One histidine stands apart at this binding site: it lies in a loop, while every other target residue there belongs to a helix. The target is an ArsR-family DNA-binding transcriptional regulator from the Terrabacteria group, possibly just one domain of it.

Target sequence: MRDGEPGDIRQIDDVRALTALAHPDRARLMDALAVYGPSTTTALARSMGLATGSVSHHLKVLVEAGLVAPAPAAATDRRERRWQLVTRGMRWTIGQFRDQPTAQAAATSAEGALLQRQCERAREFLETAEQPWDEVAYAGHVWLRLTPDELAELGQQIDELLLGWRRRQIPEDGLERHTVLAFVHAFPTEP

Starting binder: DFELTLYFYEFTYKDENGKKYLVFVDIFIYKDKNGNEYVLIVIYIFDEDDGDLVVFRELLLKLQ

Predicted structure:
């Protein structure tokens, strides 16, 4: 069973949160917390190959942004604080900041940085993929004819599908499960 | 085309009284769909002794 259930999807609406998400080391920290659950600064630094001081400072930025919080103290006394995600997912659109130039720039920067990172991960998989993953990994695309309202509806359906897998109760069957990144982008464009 | 360039700096600053701060400077450079080029600069300054955030500042510059 993955760690307890942090909150739902947070609608991001401020510059501090947007810019916090854009830094690659902070994005890696968010991913590590999503994958491993509540973790100490030392464990995060080790898993990421970063200096403990650097990780500690990035965590402070994420805490100030409301994205990370101290995990509840365990009954066992621990000398080092564990950190956890406040929510499991985050959402924003660039259009929501139309009349807020700084927030729009922050959102554009955050979205661009995250897309770049996701594309880099997809390329790395293509370069290193082995059995059994190379036979089951999904890479698909389709051209659609949609109105803006229909695209919004499609996005909601995709969210429901992905969150359904994330919220499922993981069977206690002894099988090894690996982390899988699923990301989807749908947007109007020309061939 | 959308292009995003990122620079991230981290360093210690010591003021005239010897007090130390940890500074992060995040720089985002991008063009919008109309060809306008922007630079977003975000600065975090932490008190190195207690770890508190002392300054958060963002500055948006339009280059064209």
């Amino acid at each position: 069973m993955r760690d307890g259930e942090p909150g739902d999807i947070r609608q991001i609406d401020d510059v501090r949160a947007l810019t916090a998400l854009a830094h690659p080391d902070r994005a890696r920290l968010m991913d590590a917390l999503a994958v491993y659950g509540p973790s100490t600064t030392t464990a995060l630094a080790r898993s990421m190959g970063l200096a403990t001081g650097s990780v500690s400072h990035h965590l402070k930025v994420l805490v100030e942004a409301g994205l990370v919080a101290p995990a509840p103290a365990a009954a066992t006394d621990r000398r080092e604080r564990r950190w956890q995600l406040v929510t499991r997912g985050m959402r924003w659109t660039i259009g929501q900041f139309r009349d807020q130039p700084t927030a729009q720039a922050a959102a554009t920067s955050a979205e661009g940085a995250l897309l770049q990172r996701q594309c880099e991960r997809a390329r790395e998989f293509l370069e290193t993929a082995e059995q059994p993953w190379d036979e089951v990994a999904y890479a698909g695309h389709v051209w659609l004819r949609l109105t803006p309202d229909e695209l919004a509806e499609l996005g909601q359906q995709i969210d429901e599908l992905l969150l359904g897998w994330r919220r499922r109760q993981i069977p206690e069957d002894g099988l090894e499960r690996h982390t899988v990144l699923a990301f989807v982008h749908a947007f109007p464009t020309e061939p | 085309d959308f292009e995003l360039t990122l620079y991230f700096y981290e360093f210690t600053y010591k003021d005239e009284n010897g007090k130390k701060y940890l500074v992060f400077v995040d720089i985002f450079i991008y063009k919008d769909k109309n060809g306008n080029e922007y630079v977003l600069i975000v600065i975090y300054i932490f008190d190195e002794d207690d770890g508190d955030l002392v300054v958060f500042r963002e500055l948006l510059l339009k280059l064209q």

The 64-residue minibinder meets the target mainly through four strands. All structures and binding effects here are computed, and none is measured. Changes are always in the binder, and each variant is compared with the parent sequence, the best design up to that point.

Q: Do F8L and F56Y together hurt binding?

A: No, they are predicted to be essentially neutral, and neither is kept. On the first strand, L8 rests on the target's H23 and P24 as phenylalanine does, so a ring seems optional there. On the fourth, Y56 stays against target R16 and adds a hydrogen bond to T19, with no evident net benefit.

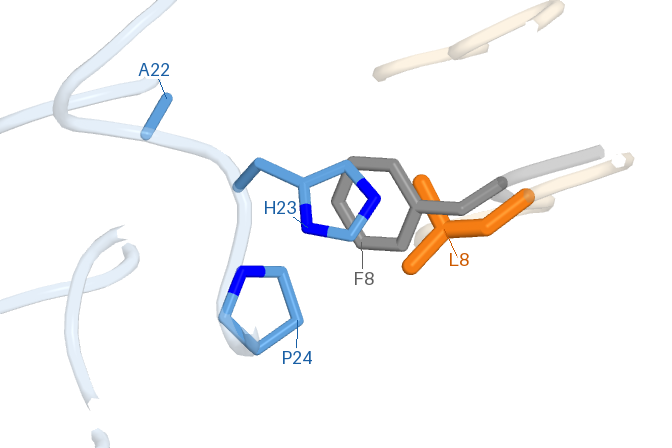
F8L beside target A22, H23 and P24, with the old side chain gray, the new one orange and the target blue. Here and below, any dashes link polar atoms that lie close in one sampled model; only those that persist from model to model count as bonds in the text.

Q: Is the L22Y, F28Y variant worse at binding than the parent sequence?

A: No, it is predicted to be far better, and both changes carry forward. These second-strand positions keep their target partners, H57 for Y22, and A22 and S109 for Y28. Elsewhere, binder Y44 gains packing on target R26, and binder E48 a hydrogen bond to H57. Tyrosine's ring and hydroxyl may suit these partly polar surroundings, but the credit cannot be divided.

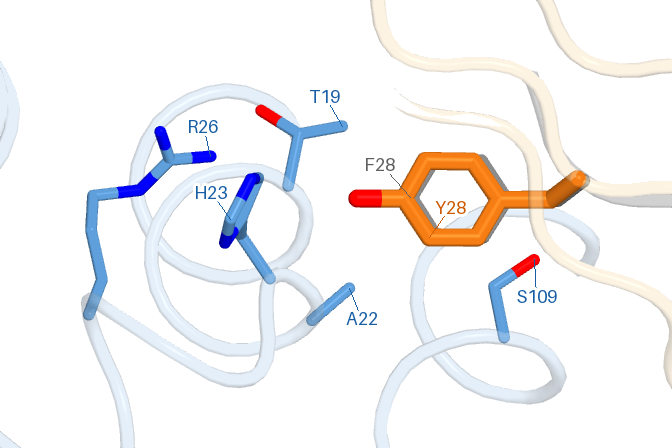
F28Y near target A22, H23, R26 and S109.

Q: Does the F2P, F24Y variant bind less well?

A: Yes, far less well by prediction, and it is dropped. In the parent sequence, the loop residue F2 covers target T108 and G112, while F24, on the second strand, lies against H57, H58 and V61. The variant cannot be placed reliably. Proline may cover too little, or the added hydroxyl may fit poorly at 24.

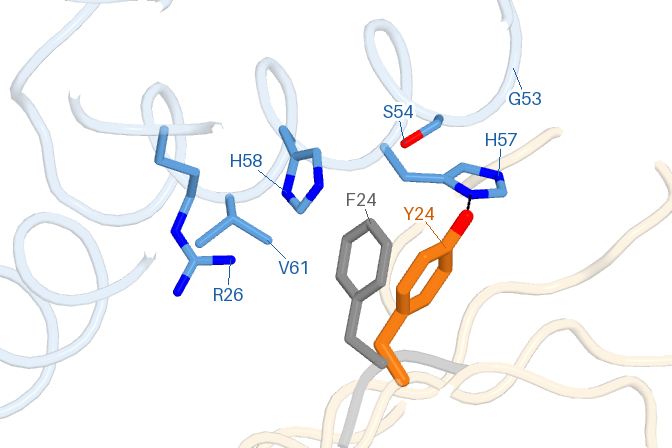
F24Y among target R26, H57, H58 and V61.

Q: What's the verdict on L40F with D52E?

A: Favourable: predicted binding improves, and both are kept. On the third strand, leucine touches target A105 and A106, and phenylalanine also reaches T19 and T102. On the fourth, D52 has no lasting contact, while E52 sits near the similarly charged target E64. Broader packing by the ring is the likelier source of the gain, though it is not tested alone.

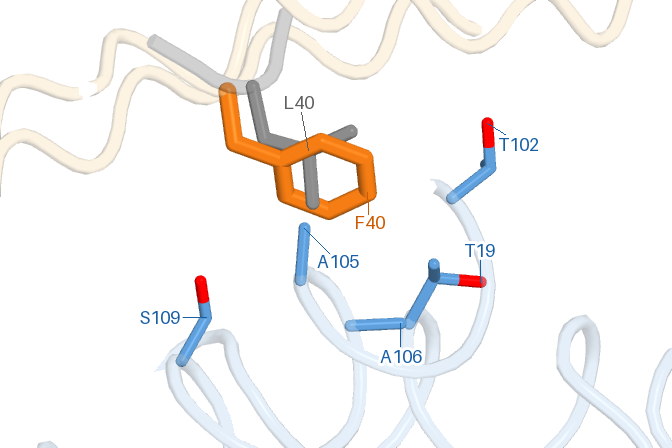
L40F with target T19, T102, A105 and A106.

Q: Are F24D and F40L likely to strengthen binding?

A: No, they are predicted to weaken it greatly, and neither stays. No dependable pose emerges. Leucine at 40 supports an interface in earlier designs, so suspicion falls more on D24, which puts a short, charged side chain where a ring meets target H57, H58 and V61.

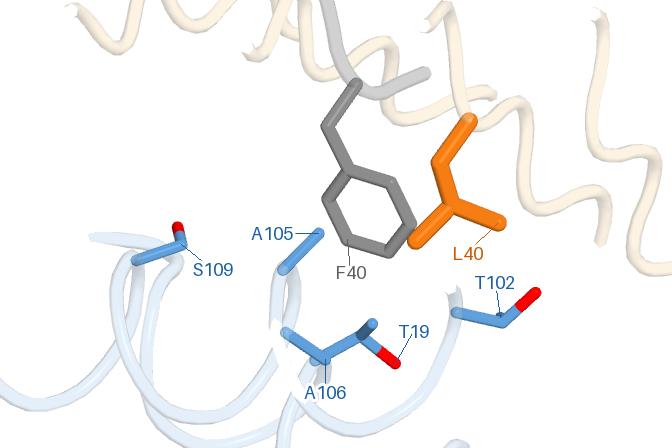
F40L with target T19, T102, A105 and A106.

Q: Suppose F40Q and L53N are introduced. What happens to binding?

A: It is expected to weaken sharply, so the parent sequence stands. F40 normally covers the target's patch around A105 and A106, and L53, on the fourth strand, leans on E64. Both become polar amides, and the binder's position becomes uncertain. Lost hydrophobic packing at either site could be responsible.

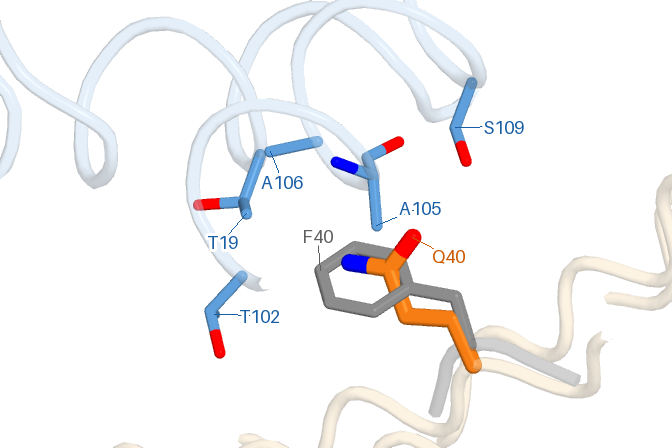
F40Q, laid onto the earlier design's pose, near target T19, T102, A105 and A106.

Q: Do F46M and L60F hurt binding?

A: Yes, predicted binding suffers badly, and both are discarded. Third-strand F46 lies across target H57, K60 and V61, and fourth-strand L60 against P101 and A105. The variant has no trustworthy pose. Methionine may be a poor substitute for a flat ring, or phenylalanine may crowd position 60.

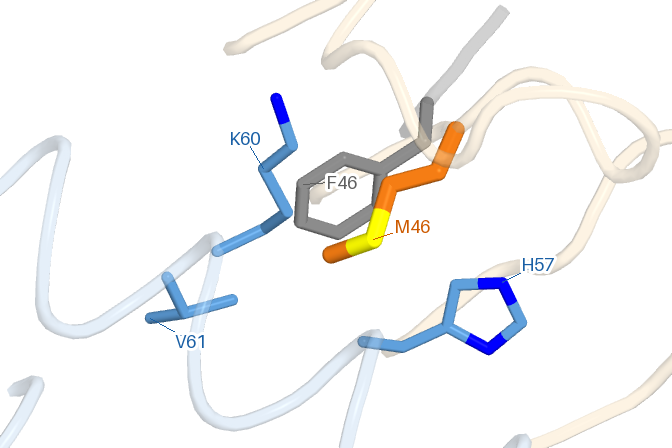
F46M beside target H57, K60 and V61.

Q: Is the Y44F, F46L variant worse than the parent sequence?

A: Yes, it is computed to be far worse and is not kept. On the third strand, Y44 packs against target R26 and V61 and hydrogen-bonds to R26, which phenylalanine's side chain cannot do. Leucine also removes the neighbouring ring at 46. Either loss might explain why no clear binding arrangement emerges.

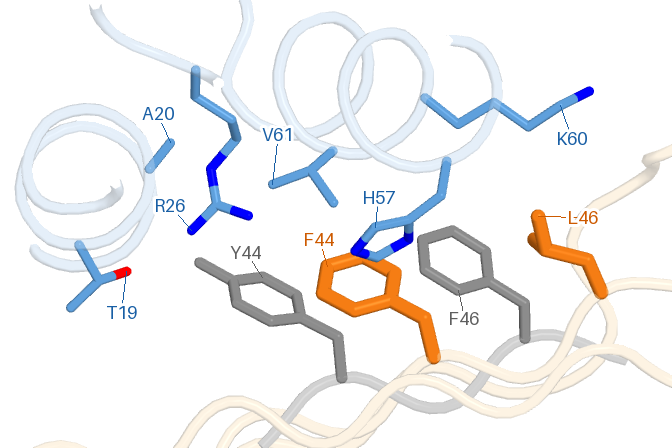
Y44F and F46L with target R26, H57, K60 and V61.

Q: Does the F8M, F24P variant bind less well?

A: Yes, much less well in the prediction, and it is set aside. Its contacts cannot be read with confidence. The earlier leucine variant suggests that position 8, against target H23 and P24, has some latitude. Proline at 24 is more suspect, since it removes the ring and a backbone hydrogen-bond donor within a strand.

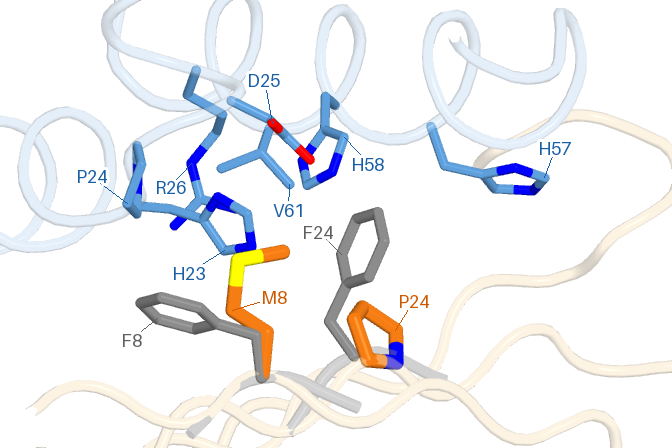
F24P and F8M, laid onto the earlier design's pose, near target H23, P24, H57, H58 and V61.

Q: What's the verdict on L6M with L60A?

A: Unfavourable, with weaker predicted binding, so the pair is dropped. On the first strand, L6 only grazes target P24, A113 and Q116, whereas M6 settles on A113. But A60 gives up leucine's packing on P101 and A105 and merely brushes T102, probably because it is too short. The parent sequence's hydrogen bond from Y28 to the backbone of target H23 also disappears.

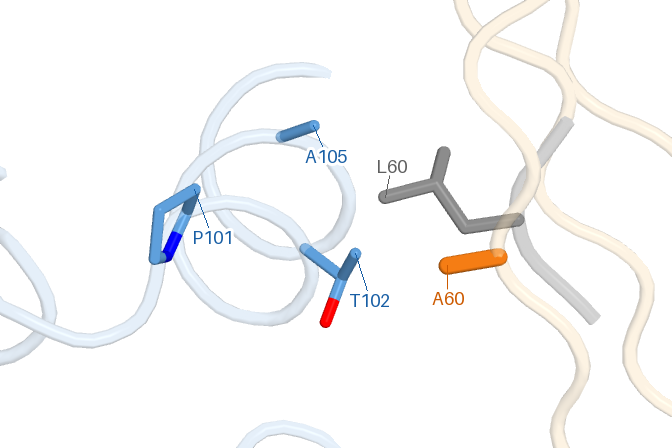
L60A beside target P101, T102 and A105.

Q: Are F2L and Y22T likely to strengthen binding?

A: No, a large drop is predicted, and neither is kept. Smaller side chains replace the rings that cover target T108 and G112 (F2) and H57 (Y22), and the pose is left unresolved. Reduced coverage at either spot is a plausible cause.

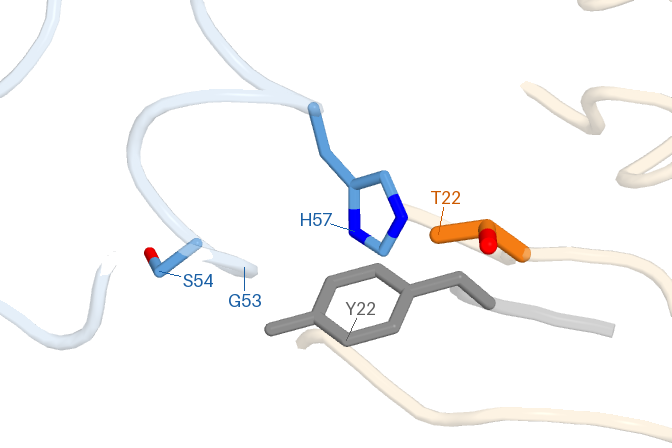
Y22T near target G53, S54 and H57.

Q: Suppose L6M and E58I are introduced. What happens to binding?

A: It is predicted to improve, and both join the parent sequence. M6 packs against target P24 and A113, which leucine only skims. On the fourth strand, I58 keeps glutamate's partners, target V15 and T102, while binder F40 loses touch with T102. An uncharged, hydrophobic side chain plausibly suits that valine and threonine better, but either change could supply the gain.

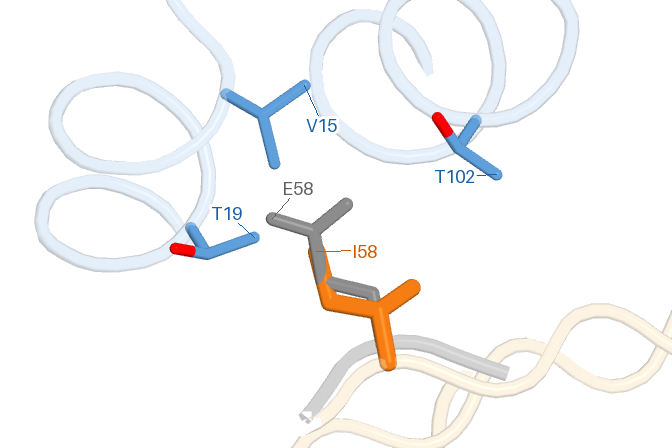
E58I beside target V15, T19 and T102.

Q: Do Y30W and D50T hurt binding?

A: No, the predicted effect is about neutral, and the parent sequence stays. Second-strand W30 covers target A105 and T108 just as tyrosine does, so the bigger ring finds no new partner. Loop position 50 makes no lasting contact either way. Binder E52 no longer sits close to target E64, with no apparent net reward.

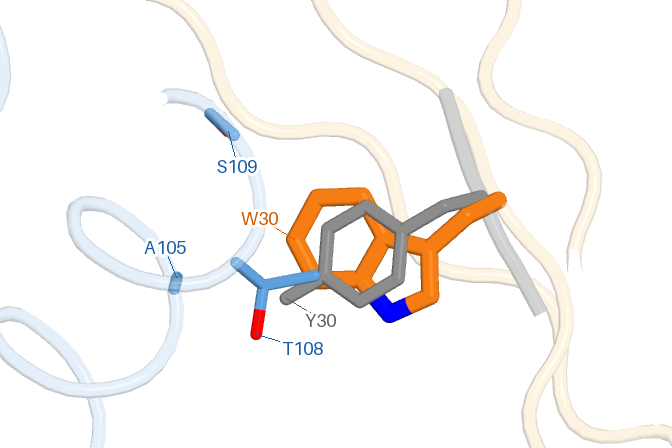
Y30W beside target A105, T108 and S109.

Q: Is the K19N, E37L variant worse than the parent sequence?

A: No, it is predicted to be roughly equivalent and is not adopted. These positions, on the second and third strands, have no consistent target contact before or after, which probably explains the indifference.

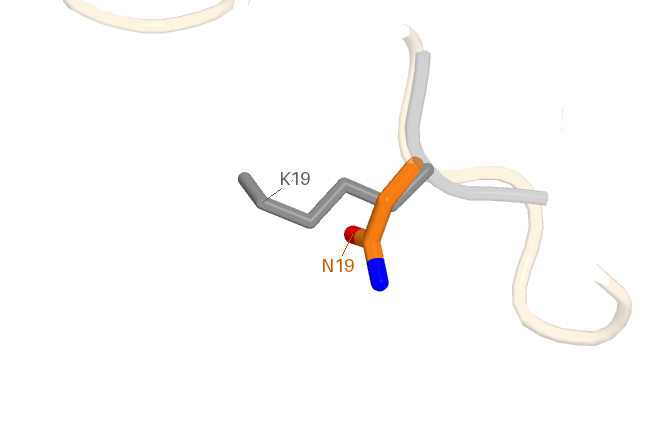
K19N, with no target residue close enough to draw.

Q: Does the F24E, F46I variant bind less well?

A: Yes, predicted binding is far weaker, and both are rejected. E24 forms a salt bridge with target R26 but abandons the packing on H57, H58 and V61. I46 keeps H57 and K60 but also loses V61. Farther away, binder L4 leaves target A113, M6 leaves P24, and Y28 loses its bond to the H23 backbone. The salt bridge apparently cannot repay these losses.

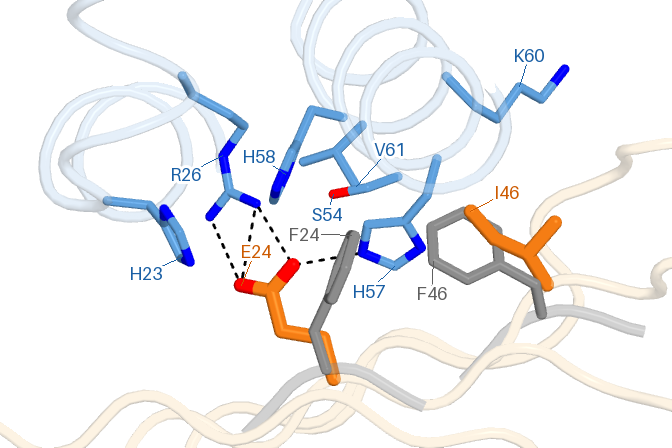
F24E and F46I with target R26, H57, H58, K60 and V61.

Q: What's the verdict on F24E with L61F?

A: Strongly unfavourable for predicted binding, so neither carries forward. E24 again pairs with target R26 and now hydrogen-bonds to H57, while binder E10 gains a hydrogen bond to H58. Yet the ring's packing is gone, and L4, M6 and Y28 lose the same contacts as before. Fourth-strand position 61 has no steady target contact with either side chain, which points to F24E as the likely cause.

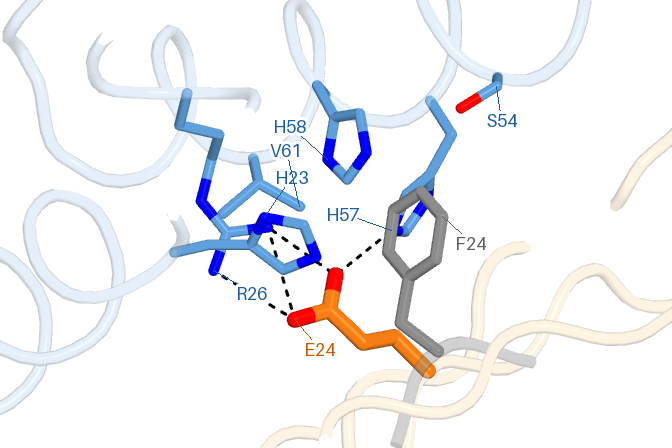
F24E among target R26, H57, H58 and V61.

The best design overall carries L6M, L22Y, F28Y, L40F, D52E and E58I. It has a confidently modelled interface and is predicted to bind far better than the starting binder.

Final sequence: DFELTMYFYEFTYKDENGKKYYVFVDIYIYKDKNGNEYVFIVIYIFDEDDGELVVFRILLLKLQ

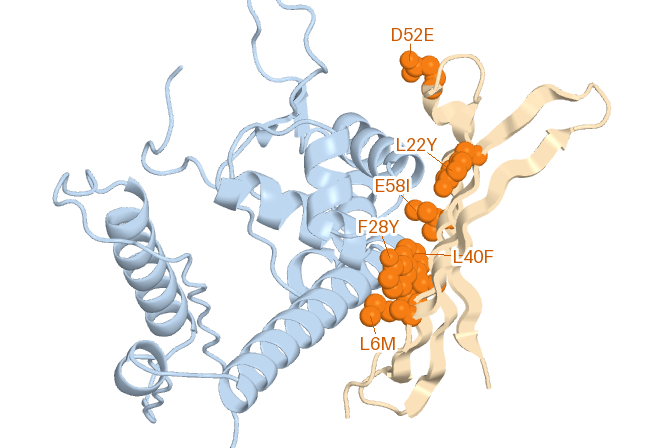
The whole final complex, with the target pale blue, the binder pale orange and side chains that differ from the start as orange spheres.

Q: What does this target want from a binder?

A: The predictions favour broad aromatic and hydrophobic coverage, edged with polar contacts, though paired changes leave individual roles inferred. Against the target helix bearing H57 and V61, they favour binder Y22, F24, Y44 and F46. Target R26 takes a hydrogen bond from Y44 and a salt bridge from D26, while Y28 bonds to the backbone of the loop histidine, H23.

Across the target's T19, P101 to A113 and nearby surface, they favour rings at binder positions 2, 30 and 40, with nonpolar L4, M6, I58 and L60. Positions 8, 30 and 56 appear to accept similar side chains, and 19, 37 and 50 seem to matter little.

The predictions argue most consistently against replacing F24 or F46, even when a salt bridge is gained. They also discourage shrinking positions 2 and 22, putting polar amides at 40 and 53, removing the Y44 hydroxyl, and making 60 either tiny or bulky.